# Designing a minibinder for RNase VapC

The target is RNase VapC from Poribacteria bacterium.

Target sequence: MTDRSVVFDASVSAKWVIEEASSDAAHVLLNECIENDVEITVPPLWGYELDSIVRFRVSRGAMSDEDAASAYAFIDGMPLTVRQIGGVRRRARAIAAQANQRRVYDSIYAAHAEAEGCVLWTADRAYYRAVSGFLTHVHYLGESGTQ

Starting binder: DKERFRHFIRQQFEVFILLAIKLLKKILKIMKKIKDDDDDDDDDEDEEKYEEELEELIEKLLKAIEFIFLFIEMFKKKEEEEEEEEEDEEEEED

Computed backbone of the complex, before any changes:
Amino acid sequence: MTDRSVVFDASVSAKWVIEEASSDAAHVLLNECIENDVEITVPPLWGYELDSIVRFRVSRGAMSDEDAASAYAFIDGMPLTVRQIGGVRRRARAIAAQANQRRVYDSIYAAHAEAEGCVLWTADRAYYRAVSGFLTHVHYLGESGTQ
Amino acid sequence: DKERFRHFIRQQFEVFILLAIKLLKKILKIMKKIKDDDDDDDDDEDEEKYEEELEELIEKLLKAIEFIFLFIEMFKKKEEEEEEEEEDEEEEED
């Protein structure tokens, strides 16, 4: 990673606090950013999404209240920059429309990364496939072992 | 399962240890710059920028330390739960 900035959406960030497939790879990416002084930048949506993901797992009994407290502390301590950039919502609507998305949320991250002039990492394979034909700054974190 | 959970928790711990080390190195580097620049009274703006950066870095370091302590406390509770489960299993086998 030689870029000055990077964006991680909630699907990648959740892997830091919930043990899932590719959690090892997500931690490797995070450690690389810290080691190389790469700025992690996110829209305000990021924190709300992460809190909701953790709360949902608690409500389903998939995570204890104690483990959730640890996850929230991790989220609160992350070395990232929350930034609200003008025009991102408008651009996200356009991206979502072009990719035939039902919701704008994933495209807010793509528009944020575009405005920052950096890459977006996502672990959402369906979203990645929907935008990779016309967005070159979106990278997929996940197993590509379908070969 | 307990081993994968411990591995995952260790990864989270290692993130904040790495972060704390990087922040300490940055703080020390800025402190050295302030010490080296004290002989130049014309750079009050630079000194003020260094002080603001230092305050931000210290705050980030304190947050990382808070997580490290929370992690240690959580690990202690998991060890206590594990010891209780082992005692219960031994009683059932009797």

Every structure and binding outcome here is computed rather than measured.

## Step 1

Do F5->H and Q12->L, in binder helix 1, make the starting design stick better?

Result: No, predicted binding worsens. In the starting design, our reference, F5 has no steady contact, while Q12 hydrogen-bonds to the backbone of target W16 and rests against target F74. Leucine cannot make that bond, a possible cause, but the variant has no reliable modelled placement.

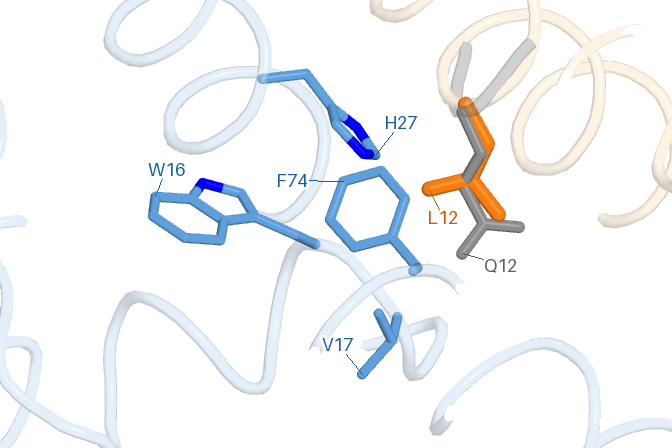
Q12->L near target W16 and F74, with the old side chain gray, the new one orange and target residues blue. Here and below, any dashes link polar atoms that lie close in one sampled model; the text goes by what most predictions agree on, which may be fewer bonds.

## Step 2

How does F5->Q with L70->Y stack up against the reference?

Result: Ahead in predicted binding, and it becomes the reference. Binder position 5 stays unengaged. On helix 2, L70 only grazes target S70 and A73, whereas Y70 packs against both. The larger ring plausibly fills space over these small residues, though neither mutation is tested alone.

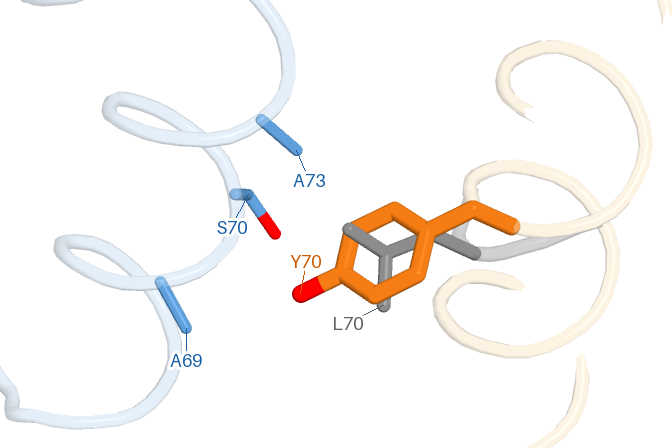
L70->Y near target S70 and A73.

## Step 3

Is binding lost with Q11->Y, F16->Y and E81->K?

Result: Yes, predicted binding declines. Binder Y16 adds hydrogen bonds to the backbone of target F74, G77 and M78, and K81 removes a like-charge pairing with target E66. However, Y11 keeps target H27 but gives up D24. Binder H7 also loses D24, Y70 loses S70, and K77 loses its E66 salt bridge. These losses may outweigh the gains.

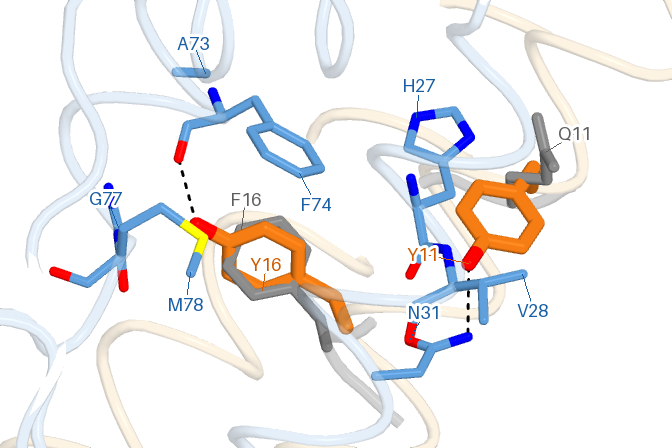
F16->Y and Q11->Y near target H27, F74, G77 and M78.

## Step 4

Do Q11->I and E81->L strengthen binding?

Result: No, modelled binding weakens. Binder I11 touches target H27 but cannot hydrogen-bond to D24, and L81 makes no lasting contact. Binder H7, Y70 and K77 lose the same contacts as in step 3, suggesting that changing positions 11 and 81 together unsettles their neighbors.

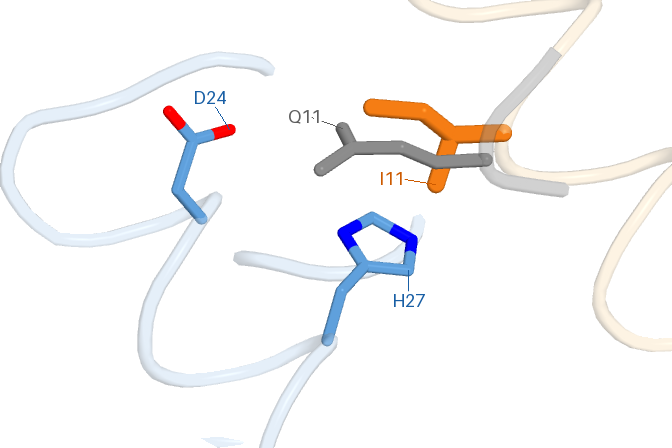
Q11->I near target D24 and H27.

## Step 5

How does R4->K with L18->W compare with the reference?

Result: Behind it in predicted binding. Binder K4 still touches target E19, without arginine's salt bridge. L18 nestles against target N31, I34 and E35, but W18 only brushes N31 and I34, and binder K22 stops packing on E35. Tryptophan may be too bulky for this helical surface.

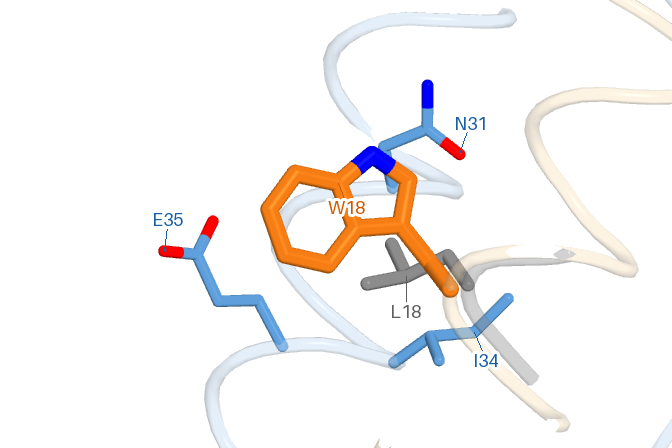
L18->W near target N31, I34 and E35.

## Step 6

Does binding suffer with R4->L and F16->W?

Result: Yes, computed binding falls. Uncharged binder L4 forfeits the salt bridge to target E19 and scarcely reaches it. W16 covers target F74 and G77 as phenylalanine does, so its extra size brings no new partner. Binder K78's salt bridge to target D67 also disappears, although E81 moves clear of target E66.

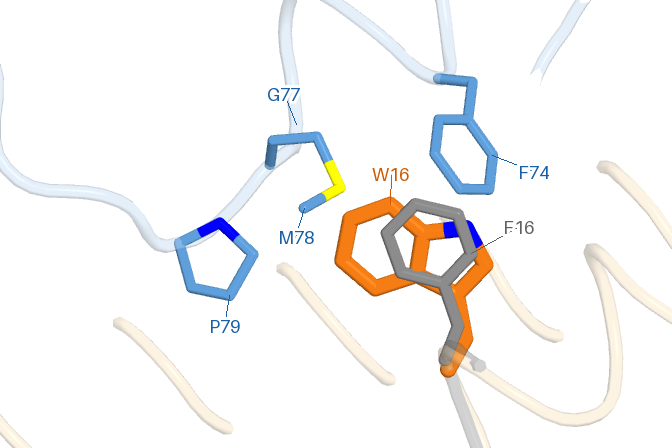
F16->W near target F74 and G77.

## Step 7

Do R4->Q and F8->Y improve binding?

Result: No, predicted binding is far worse. Binder Q4 touches target E19 without a salt bridge. F8 lies against target W16 through E19, plus S23 and H27. Y8 lets go of the last two and hydrogen-bonds to the backbone of W16, V17 and I18. Those bonds may not repay the cost of stripping water from a hydroxyl.

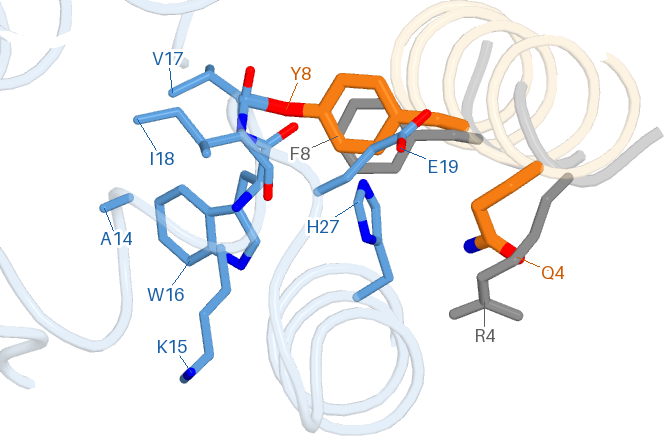
F8->Y and R4->Q near target W16, V17, I18 and E19.

## Step 8

How does the F8->W, Q12->F and L19->R variant stack up?

Result: Far behind the reference in predicted binding. The model cannot place it confidently, so any explanation is tentative. Binder W8 adds bulk beside target V17 and I18, F12 cannot make glutamine's backbone bond, and R19 puts a charge where leucine meets nonpolar target P79.

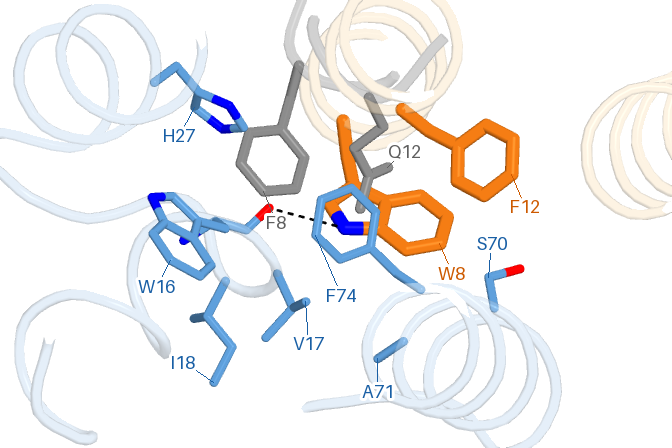
F8->W and Q12->F near target W16, V17, I18 and F74.

## Step 9

Is binding lost with R4->L, F16->Y and K26->R?

Result: Yes, predicted binding drops sharply. Binder Y16 retains target F74 and G77 and adds backbone hydrogen bonds to F74 and M78. However, L4 touches target E19 without a salt bridge, and R26 loses lysine's bridge to target D37. Keeping a charge does not guarantee keeping its partner.

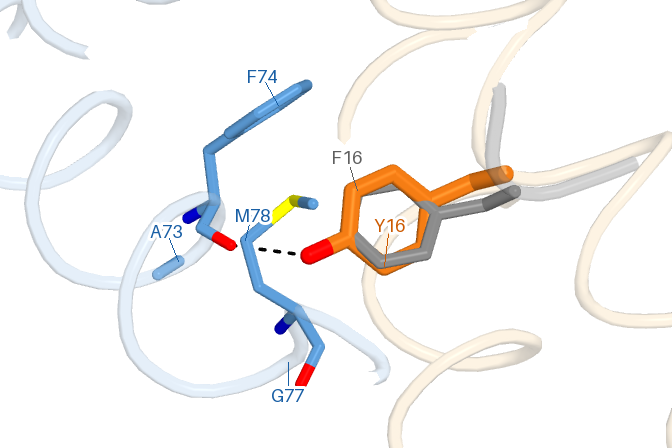
F16->Y near target F74, G77 and M78.

## Step 10

Do Q11->K, M74->L and K78->Q make the binder stick better?

Result: No, expected binding worsens. Binder K11 keeps target H27 and trades a hydrogen bond to D24 for a salt bridge, while H7 loses D24. On helix 2, L74 leaves target E66 and merely skims S70. Q78 abandons the salt bridge to target D67, and binder Q5's new hydrogen bond there may be insufficient compensation.

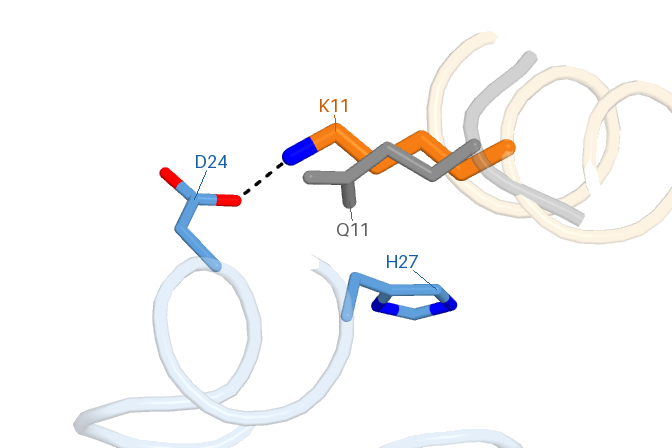
Q11->K near target D24 and H27.

## Step 11

Where does F8->Q with F16->Y stand against the reference?

Result: Far behind in modelled binding. Binder Q8 retains target V17, I18 and E19 and bonds to the I18 backbone, but releases W16, S23 and H27. Y16 again bonds to the target backbone around G77. Binder Q5 gains a bond to D67, while R4 loses its E19 salt bridge. Both mutations add polarity at largely nonpolar patches, a plausible penalty.

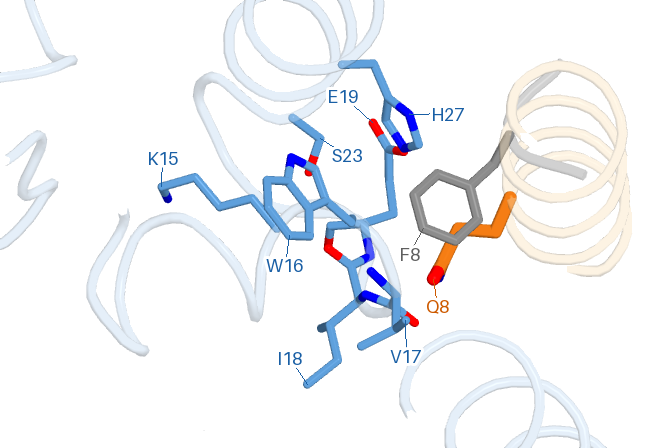
F8->Q near target V17, I18 and E19.

## Step 12

Is binding lost with L19->V and K78->M?

Result: Yes, predicted binding declines. The shorter binder V19 still reaches target P79, but neutral M78 cannot form the salt bridge to target D67. Along helix 1, R4 stops packing on target E19, L18 leaves I34, and K26 loses D37. Either mutation could be responsible.

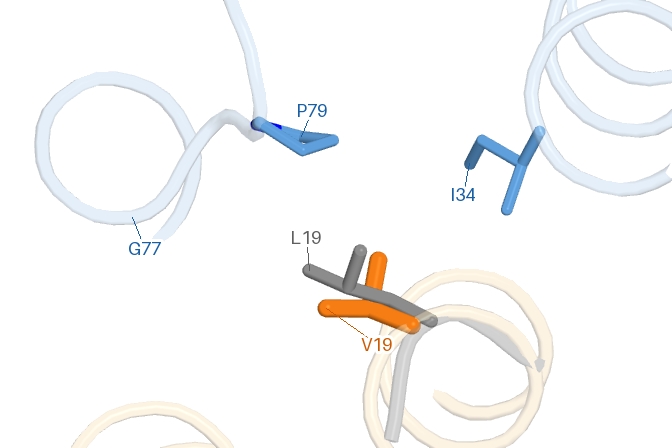
L19->V near target P79.

## Step 13

Do F16->H, M74->L and K78->L improve binding?

Result: No, predicted binding is much worse. With no trustworthy placement, new contacts cannot be read. Binder H16 brings a polar ring to target F74 and G77, L74 replaces the methionine touching target E66, and L78 removes the charge facing target D67.

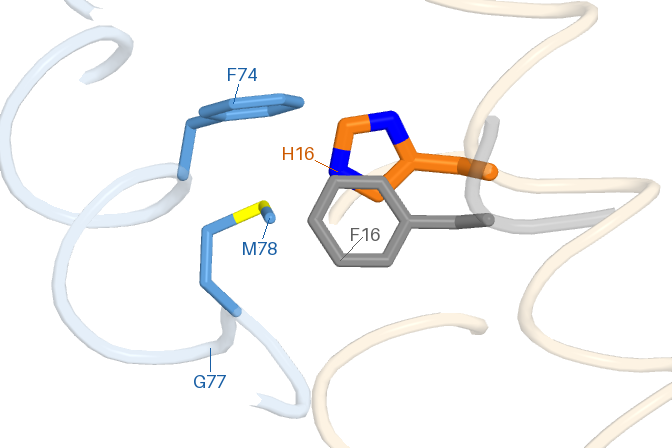
F16->H near target F74 and G77.

## Step 14

How does the R4->K, F8->L and E90->G variant stack up?

Result: Ahead in predicted binding, and all three mutations enter the reference. Binder K4 touches target E19 without a salt bridge, L8 keeps only target V17 and I18, and position 90 remains unengaged. Binder Q5 and K77 gain packing on target D67 and E66, respectively. These contacts do not clearly explain the gain, though compact, nonpolar leucine may seat more comfortably.

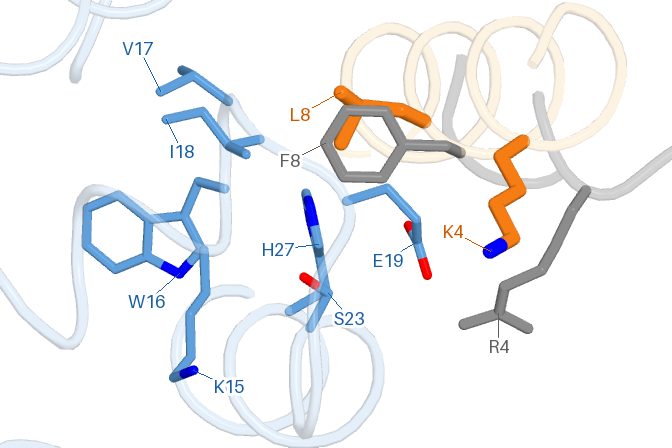
F8->L and R4->K near target V17, I18 and E19.

## Step 15

Is binding lost with L18->V and E55->V?

Result: No, predicted binding is roughly preserved, and the reference stands. Binder V18 keeps target I34 and E35 but loses N31, while position 55 stays out of contact. Binder K22 shifts its packing from I34 and E35 to D37, F71 gains target S70, and K77 stops packing on E66. Position 18 seems to tolerate a smaller nonpolar residue.

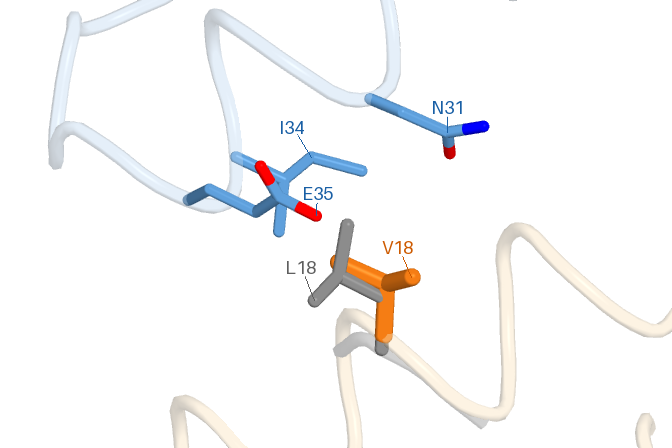
L18->V near target N31, I34 and E35.

## Step 16

Do I9->L and Q11->K strengthen binding?

Result: Yes, predicted binding improves, making this the reference. Binder L9 just reaches target S70, where isoleucine has no steady contact. K11 rests on target H27 without bonding to D24, and binder K77 loses target E66. The contacts leave the gain unexplained, although binder H7 keeps its D24 bond, unlike in the earlier position 11 variants.

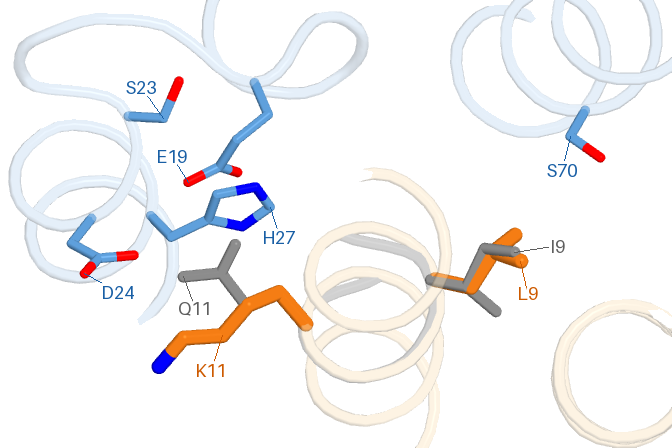
Q11->K and I9->L near target D24, H27 and S70.

## Step 17

How does V15->P with F16->L compare with the reference?

Result: Far behind in predicted binding. Binder P15 keeps target L30 but loses F74, L16 loses both F74 and G77, and L18 slips off I34. New links from binder Q5 to target D67 and K78 to E66 do not rescue it. Proline may distort helix 1, and leucine may be too small to replace the ring.

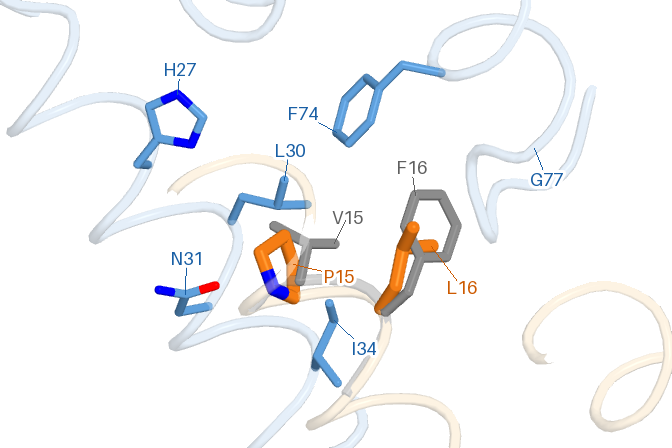
V15->P and F16->L near target L30, F74 and G77.

## What this target wants

The best design comes from step 16, with a confidently modelled interface and far better predicted binding than the start. It carries R4->K, F5->Q, F8->L, I9->L, Q11->K, L70->Y and E90->G.

Final binder: DKEKQRHLLRKQFEVFILLAIKLLKKILKIMKKIKDDDDDDDDDEDEEKYEEELEELIEKLLKAIEFIFYFIEMFKKKEEEEEEEEEDEGEEED

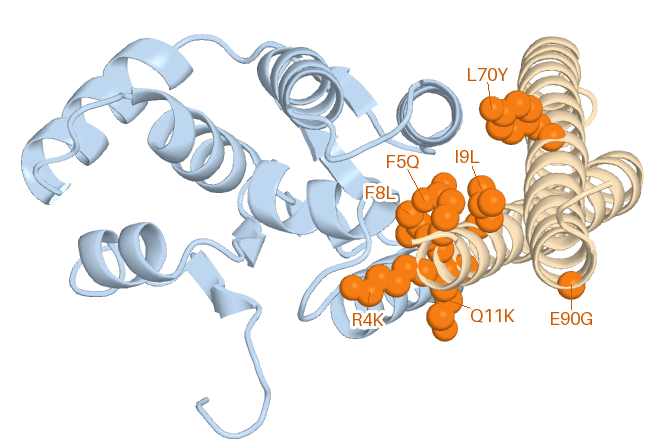
The final complex, with the target pale blue, the binder pale orange and side chains that differ from the start as orange spheres.

Since mutations come in groups, individual preferences are inferences. The predictions favor a nonpolar face on binder helix 1: L8 against target V17 and I18, V15 against L30 and F74, F16 against F74 and G77, leucine or valine at 18 against I34, and L19 against P79. Helix 2 adds aromatic F67, Y70 and F71 around target A73.

They also favor keeping polar anchors: binder Q12 to the target W16 backbone, H7 to D24, K22 and K26 to D37, and K78 to D67. Lysines at binder positions 4 and 11 suit target E19 and H27, without needing salt bridges.

The predictions disfavor variants with polar or larger residues at binder position 8, tryptophan at 18, proline at 15, or any tested replacement of Q12, F16 or K78. Extra backbone hydrogen bonds from positions 8 and 16 never accompany a predicted gain.